# Side-chain requirements for a minibinder against esterase YqiA

The site considered here, on the gammaproteobacterial esterase YqiA, mixes aliphatic and aromatic side chains with histidines, serines and charged residues. A binder must cover the nonpolar surface without leaving polar groups buried and unpaired. Every structure and binding outcome below is computed, and none was measured.

Target sequence: MQKILLSLHGYHSSPGSLKARLMSSYLAEHFPEISFLCPQLPCQPEKMWTLIESVFEQYKGAEIAVMGSSLGGYLAANASEQYGVKVVLINPAVLPYCLLQQYTGMQTHPYTQESYRIDENYLQQLRKLAVKELSDRQKYWVLLQKKDEVLNYQEAFDKFQGCKITCEEGGDHSFIGFERFLPDIIKFLF

Starting binder, a 66-residue design with three helices: MTPEEILNIAQKKAVELKEENKGGPDPEQTTYKEMKERIKELLKENGFSEEETEIVTKIFLLFMFS

A model of the two together, with the target as the first chain:
Amino acid sequence: MQKILLSLHGYHSSPGSLKARLMSSYLAEHFPEISFLCPQLPCQPEKMWTLIESVFEQYKGAEIAVMGSSLGGYLAANASEQYGVKVVLINPAVLPYCLLQQYTGMQTHPYTQESYRIDENYLQQLRKLAVKELSDRQKYWVLLQKKDEVLNYQEAFDKFQGCKITCEEGGDHSFIGFERFLPDIIKFLF
Amino acid sequence: MTPEEILNIAQKKAVELKEENKGGPDPEQTTYKEMKERIKELLKENGFSEEETEIVTKIFLLFMFS
Repeated sequence: MQKILLSLHGYHSSPGSLKARLMSSYLAEHFPEISFLCPQLPCQPEKMWTLIESVFEQYKGAEIAVMGSSLGGYLAANASEQYGVKVVLINPAVLPYCLLQQYTGMQTHPYTQESYRIDENYLQQLRKLAVKELSDRQKYWVLLQKKDEVLNYQEAFDKFQGCKITCEEGGDHSFIGFERFLPDIIKFLF
Repeated sequence: MTPEEILNIAQKKAVELKEENKGGPDPEQTTYKEMKERIKELLKENGFSEEETEIVTKIFLLFMFS
């Protein structure tokens, strides 16, 4: 059975992100039988989700697990609920539409150069992807750093109560020292 | 400059710094710290309040370091 790790990056990030590169290199060296996928997510939440759906359709029958950071964590939680897959969430967003509501307007993606607008339609697309109830808490491992100044870690801690949680006292939004967790993430997911 | 223009400038600089720092000892954290300071300075130089500066800085960090 084919094994696939789907990695979901954040908003204006890319498949070249540090976390994706670290995991890709780790899998190439230690678990070459696990395929690593980190697609470039489009800017609109509906299109992000359509892309994720296409991965699950394309690889129907494979053992798919997901990891996601920040917004990618928000999406990964929805993937767990929709497809019953194990997920690792790294400093995940829980209410990203609340934060983005404070700053709407034109955006330009710094890697793809796509222009788009964060507006009420954008925020509603994002709200539709929210996980309201967790169906199987054993599917989740949530990694948090309490000094994340962008997202209040307590929101994720509270939402994912009963899941496996690692909650470190320091850190920041980027999740300092992510490479420490690579072996344990793979053991949890596969 | 508008917040949108400042955000676009900061994002382009963050991409550049991530590439420059790629081979260094703590590339993501080094870029994070420098860019957080830089965007706050740009916002303050352009007359934004402390509250506005905090909001736009959080959006920037959410975008670039997730």

All mutations are in the binder. Each variant is compared with the parent sequence, the best design up to that point, which changes only when a variant improves on it.

## 1. L61Q/F63L

Both mutations are in helix 3. L61 packs against target E149 and V150, while F63 contacts target Y11, H12, L100 and Q107 and forms a backbone hydrogen bond with H12. Predicted binding is greatly reduced. No reliable bound structure emerges, and the two mutations' effects cannot be separated here.

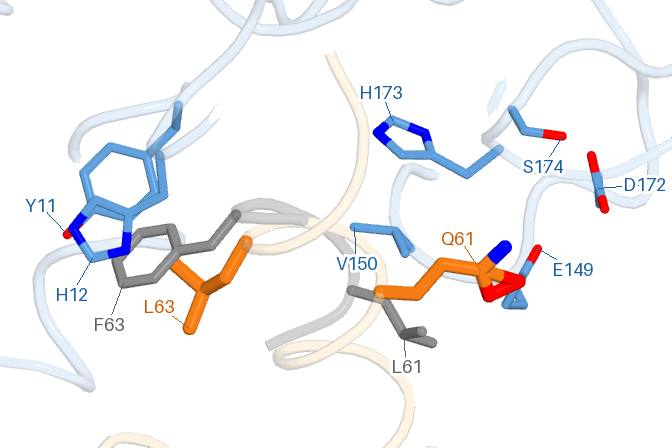
L61Q/F63L near target Y11, H12, E149 and V150, with old side chains gray, new ones orange and target residues blue. The close-ups each come from a single predicted structure, whose polar contacts are dashed; only those that persist from model to model count as bonds in the text.

## 2. L7K/F65I

L7, in helix 1, rests on target Y103, and F65, in the C-terminal loop, grazes target H173 and S174. The result is a large predicted loss, with no dependable placement of the binder. A charge at a nonpolar contact may be costly, although F65I could also contribute.

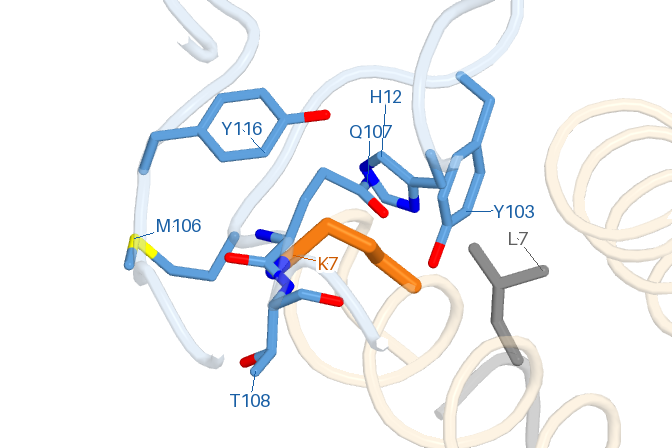
L7K laid onto the parent's pose, near target Y103, M106 and Q107.

## 3. E28I/L62R

E28, in helix 2, lightly touches target L18 and S174. L62, in helix 3, packs against target Y11 and V150. The modelled interaction gets much weaker, and the binding geometry is uncertain. Arginine in a hydrophobic environment is a plausible cause, but this pair does not isolate it.

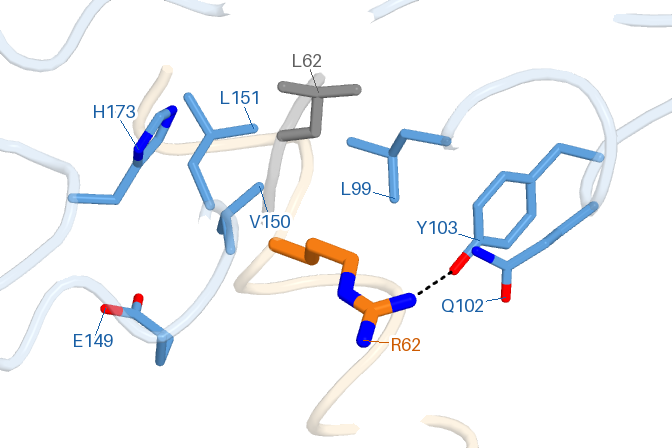
L62R near target L99, V150 and L151.

## 4. K36R/F63D

K36, in helix 2, forms a salt bridge with target E149, and F63 lies against target Y11, H12, L100 and Q107. Predicted binding falls sharply. R36 keeps the salt bridge, whereas D63 contacts only target H12, to which it hydrogen-bonds. Removal of the aromatic ring is the likelier cause, though neither mutation is tested alone.

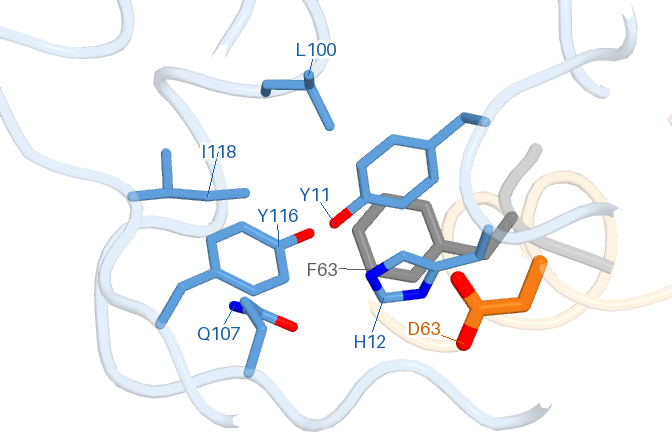
F63D near target Y11, H12, L100 and Q107.

## 5. K18P

Binder K18, in helix 1, makes marginal contact with target Y111. This variant shows a large predicted loss and yields no trustworthy complex. Proline lacks a backbone NH and probably distorts the helix that presents binder Q11 and V15 to the target.

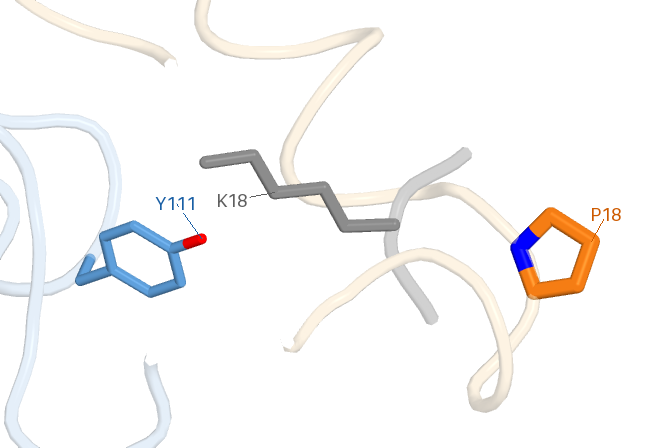
K18P laid onto the parent's pose, beside target Y111.

## 6. P3Y/L61Y

P3, at the start of helix 1, contacts target Y103, and L61 contacts target E149 and V150. Predicted binding is much reduced. Binder Y3 hydrogen-bonds to the backbone of target T104, and Y61 keeps leucine's partners while hydrogen-bonding to E149. However, binder Q29 and Y32 lose their packing on target I176 and E149, respectively, suggesting that helix 2 is displaced.

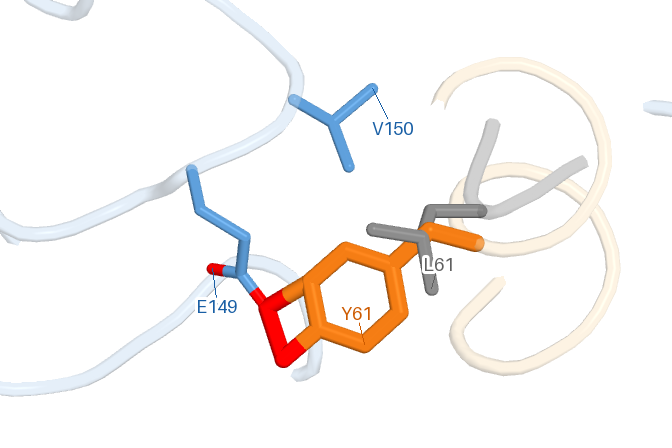
L61Y beside target E149 and V150.

## 7. L61Q

Glutamine alone replaces the leucine lying against target E149 and V150. The modelled interaction again becomes far weaker, so this mutation could suffice to explain variant 1. Q61 packs on V150 and hydrogen-bonds to E149, but binder Y32 loses its own hydrogen bond to E149. The amide may compete with Y32 while covering V150 less well.

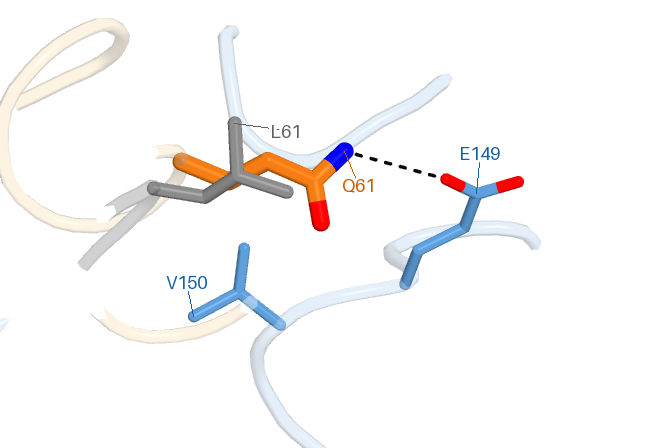
L61Q beside target E149 and V150.

## 8. S66Y

The binder's C-terminal S66 loosely contacts target G10, Y11, S13, K19, S69, S70 and H173. A large predicted loss follows, and the binder cannot be placed with confidence. So many close neighbors suggest a confined space that admits serine but not a ring.

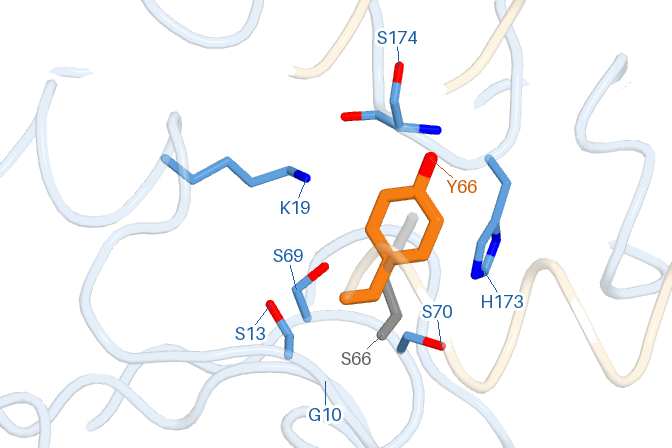
S66Y among target G10, K19, S69, S70 and H173.

## 9. L61N

Asparagine, polar but similar in size, replaces the leucine against target E149 and V150. Predicted binding drops steeply. N61 only brushes those residues and target H173, and binder contacts with target Y103 and I176 thin out. The amide probably cannot reproduce leucine's hydrophobic packing.

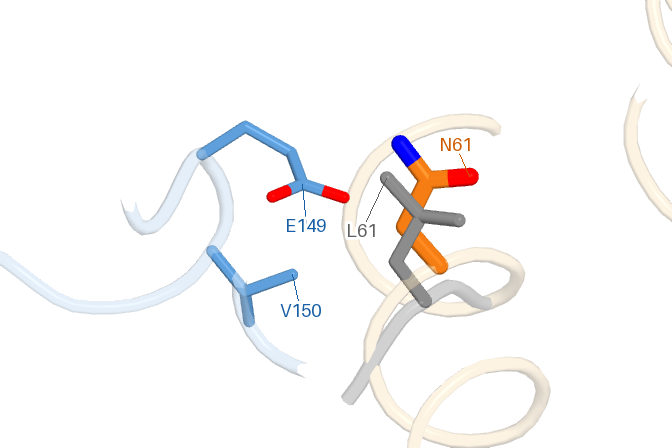
L61N beside target E149 and V150.

## 10. L61Y

Tyrosine now replaces the same leucine, next to target E149 and V150, with P3 retained. The predicted loss is large. Y61 packs against both residues and target H173 and hydrogen-bonds to E149, yet binder Y32 loses contact with E149. Since glutamine, asparagine and tyrosine all fare poorly, the position appears to favor a compact, nonpolar side chain.

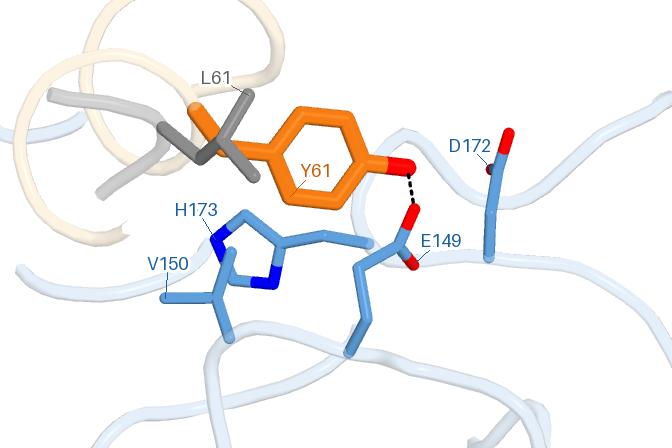
L61Y near target E149, V150 and H173.

## 11. L7I

The leucine resting on target Y103 becomes its isomer, isoleucine. The modelled interaction gets weaker. I7 still packs on Y103, but the backbone hydrogen bond between binder F63 and target H12 disappears. Branching nearer the backbone may disturb the fit, although the contacts give no clear explanation.

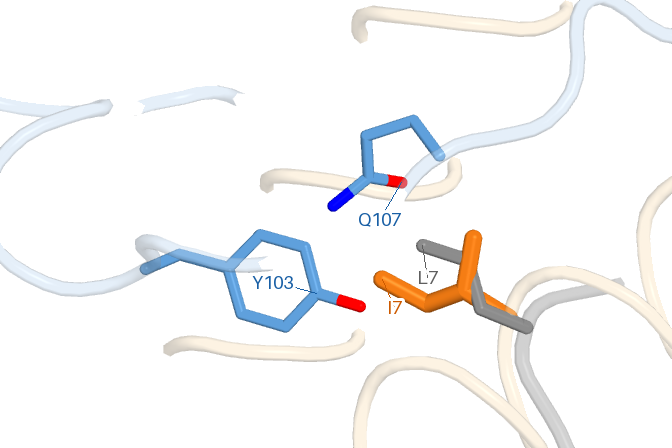
L7I near target Y103 and Q107.

## 12. Q29R

Q29, in helix 2, packs against target I176. Predicted binding is improved, and this variant becomes the parent sequence. R29 keeps the I176 contact, while binder F63 loses its packing on target L100 and its backbone bond to target H12, so the contacts do not explain the gain. A positive charge near target D172 may help, though no salt bridge appears.

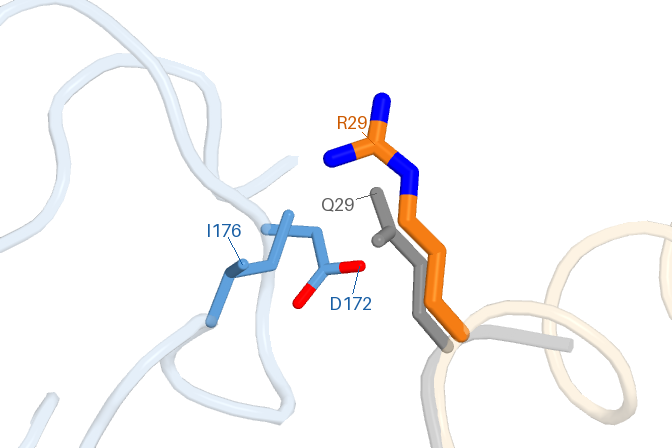
Q29R near target D172 and I176.

## 13. E28K

In the new parent, binder E28 packs against target L18 and S174. Reversing its charge produces a large predicted loss. K28 has no consistent target contact, and binder R29 leaves target I176 for D172 and a salt bridge with E149. The adjacent positive charges may shift this part of helix 2.

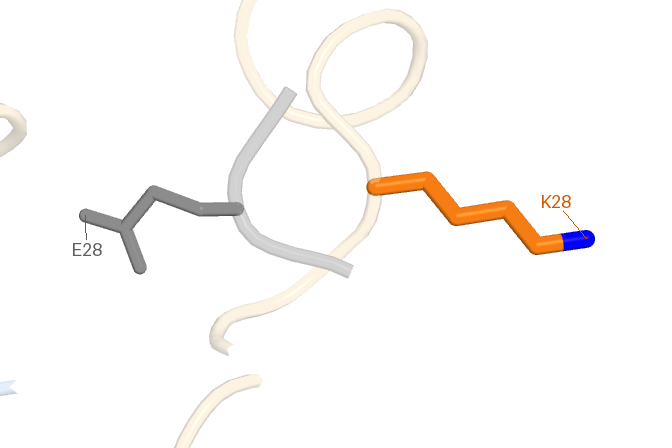
E28K with the old binder laid onto the new pose and no target residue close enough to be drawn.

## 14. K18Q

Binder K18 lies at the edge of the interface, just reaching target Y111. Predicted binding is reduced. Q18 gains a hydrogen bond to Y111, while binder K22 loses contact with target R21. An exposed hydrogen bond may add little, but the reason for the loss is unclear.

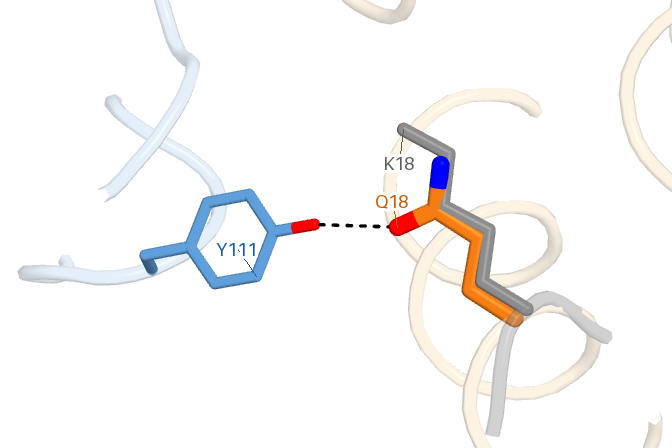
K18Q beside target Y111.

## 15. L62R

In the current parent, L62 packs against target L99 and V150. With arginine there, the modelled interaction gets far weaker, and no credible pose is found. This mutation alone could account for variant 3, probably because the hydrophobic patch poorly accommodates a buried charge.

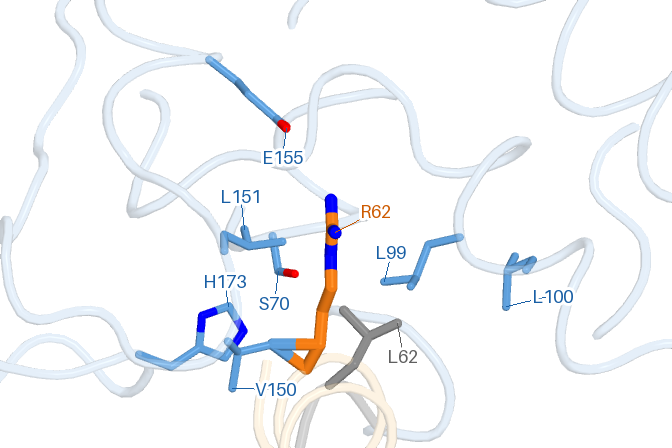
L62R near target L99, L100, V150 and L151.

## 16. Y32D/F65L

Y32, in helix 2, hydrogen-bonds to target E149 and packs against it and D172. F65 forms a backbone hydrogen bond with target S174. The outcome is a predicted loss. L65 keeps that bond and packs on target H173 and S174, whereas D32 makes no lasting contact. A short acid facing acidic target residues is the likelier cause, though its effect is not isolated.

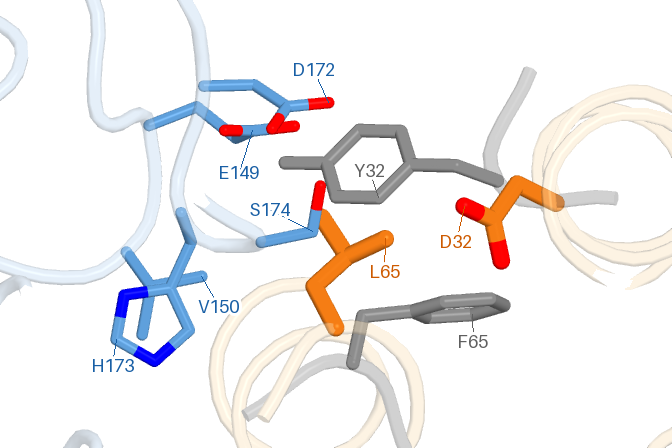
Y32D/F65L near target E149, D172, H173 and S174.

## 17. P3K/L62F

P3 lies against target Y103, and L62 against target L99 and V150. The modelled interaction gets stronger, and both mutations enter the parent sequence. K3 packs on Y103 and forms a backbone hydrogen bond with it. F62 keeps leucine's partners and also reaches target Y11, L100 and L151. Fuller coverage of this hydrophobic patch is a plausible reason, but the credit cannot be divided between the mutations.

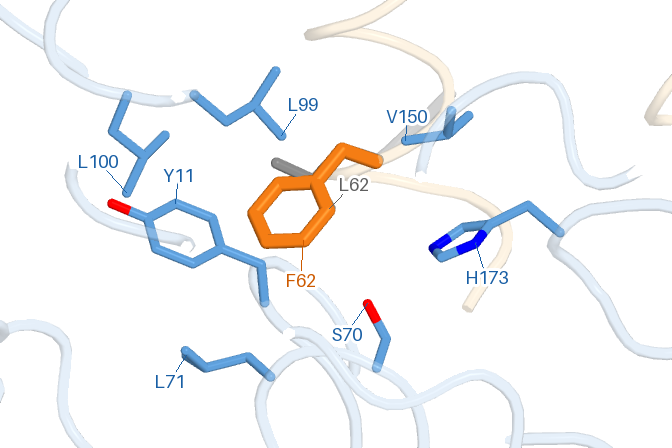
L62F among target Y11, L99, L100 and V150.

## 18. M64H

M64, at the end of helix 3, packs against target P110. Predicted binding is sharply reduced. H64 barely reaches target H12 and P110, and binder Q11 loses its hydrogen bond to H12. The rigid, polar imidazole probably fits the proline surface less well than flexible methionine.

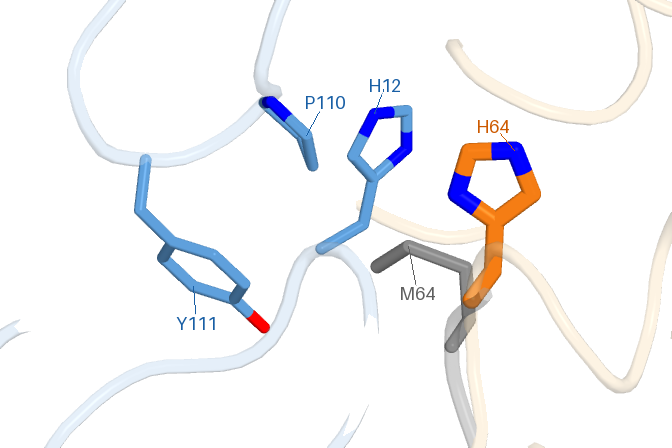
M64H near target H12, P110 and Y111.

## The resulting design

The best design is variant 17, which carries P3K/Q29R/L62F relative to the start. Its predicted binding is improved, and its interface is modelled with confidence.

Final sequence: MTKEEILNIAQKKAVELKEENKGGPDPERTTYKEMKERIKELLKENGFSEEETEIVTKIFLFFMFS

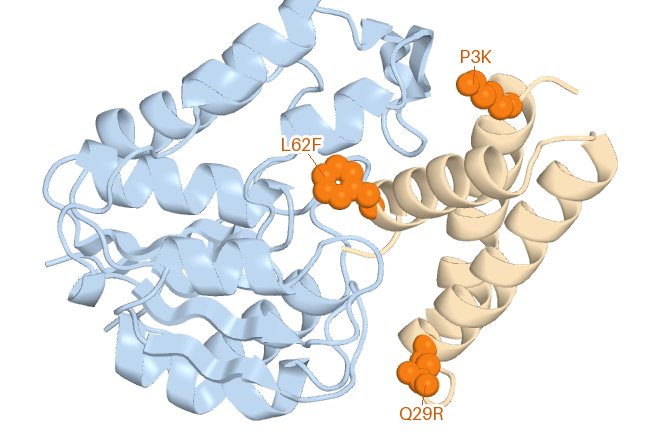
The final complex, with the target pale blue, the binder pale orange and the side chains changed by P3K/Q29R/L62F as orange spheres.

## What the predictions favor

The predictions favor a hydrophobic cluster at the end of binder helix 3: leucine at 61 against target E149 and V150, phenylalanine at 62 over target Y11, L99, L100, V150 and L151, and methionine at 64 on target P110. Phenylalanine at 63, against target Y11 and H12, also appears useful, although it is changed only alongside other mutations. A small residue suits the confined position 66.

Around this cluster, binder L7 and K3 cover target Y103, with K3 supported only together with F62. On helix 2, the models favor glutamate over lysine at 28 and arginine over glutamine at 29, and they retain binder Y32 and K36 as partners for target E149.

Changes to avoid, by these predictions, are amides or tyrosine at 61, arginine at 62, histidine at 64, bulk at 66, isoleucine at 7 and proline in the middle of helix 1. An added hydrogen bond is not sufficient by itself, since those gained at binder positions 18 and 61 accompany weaker predicted binding.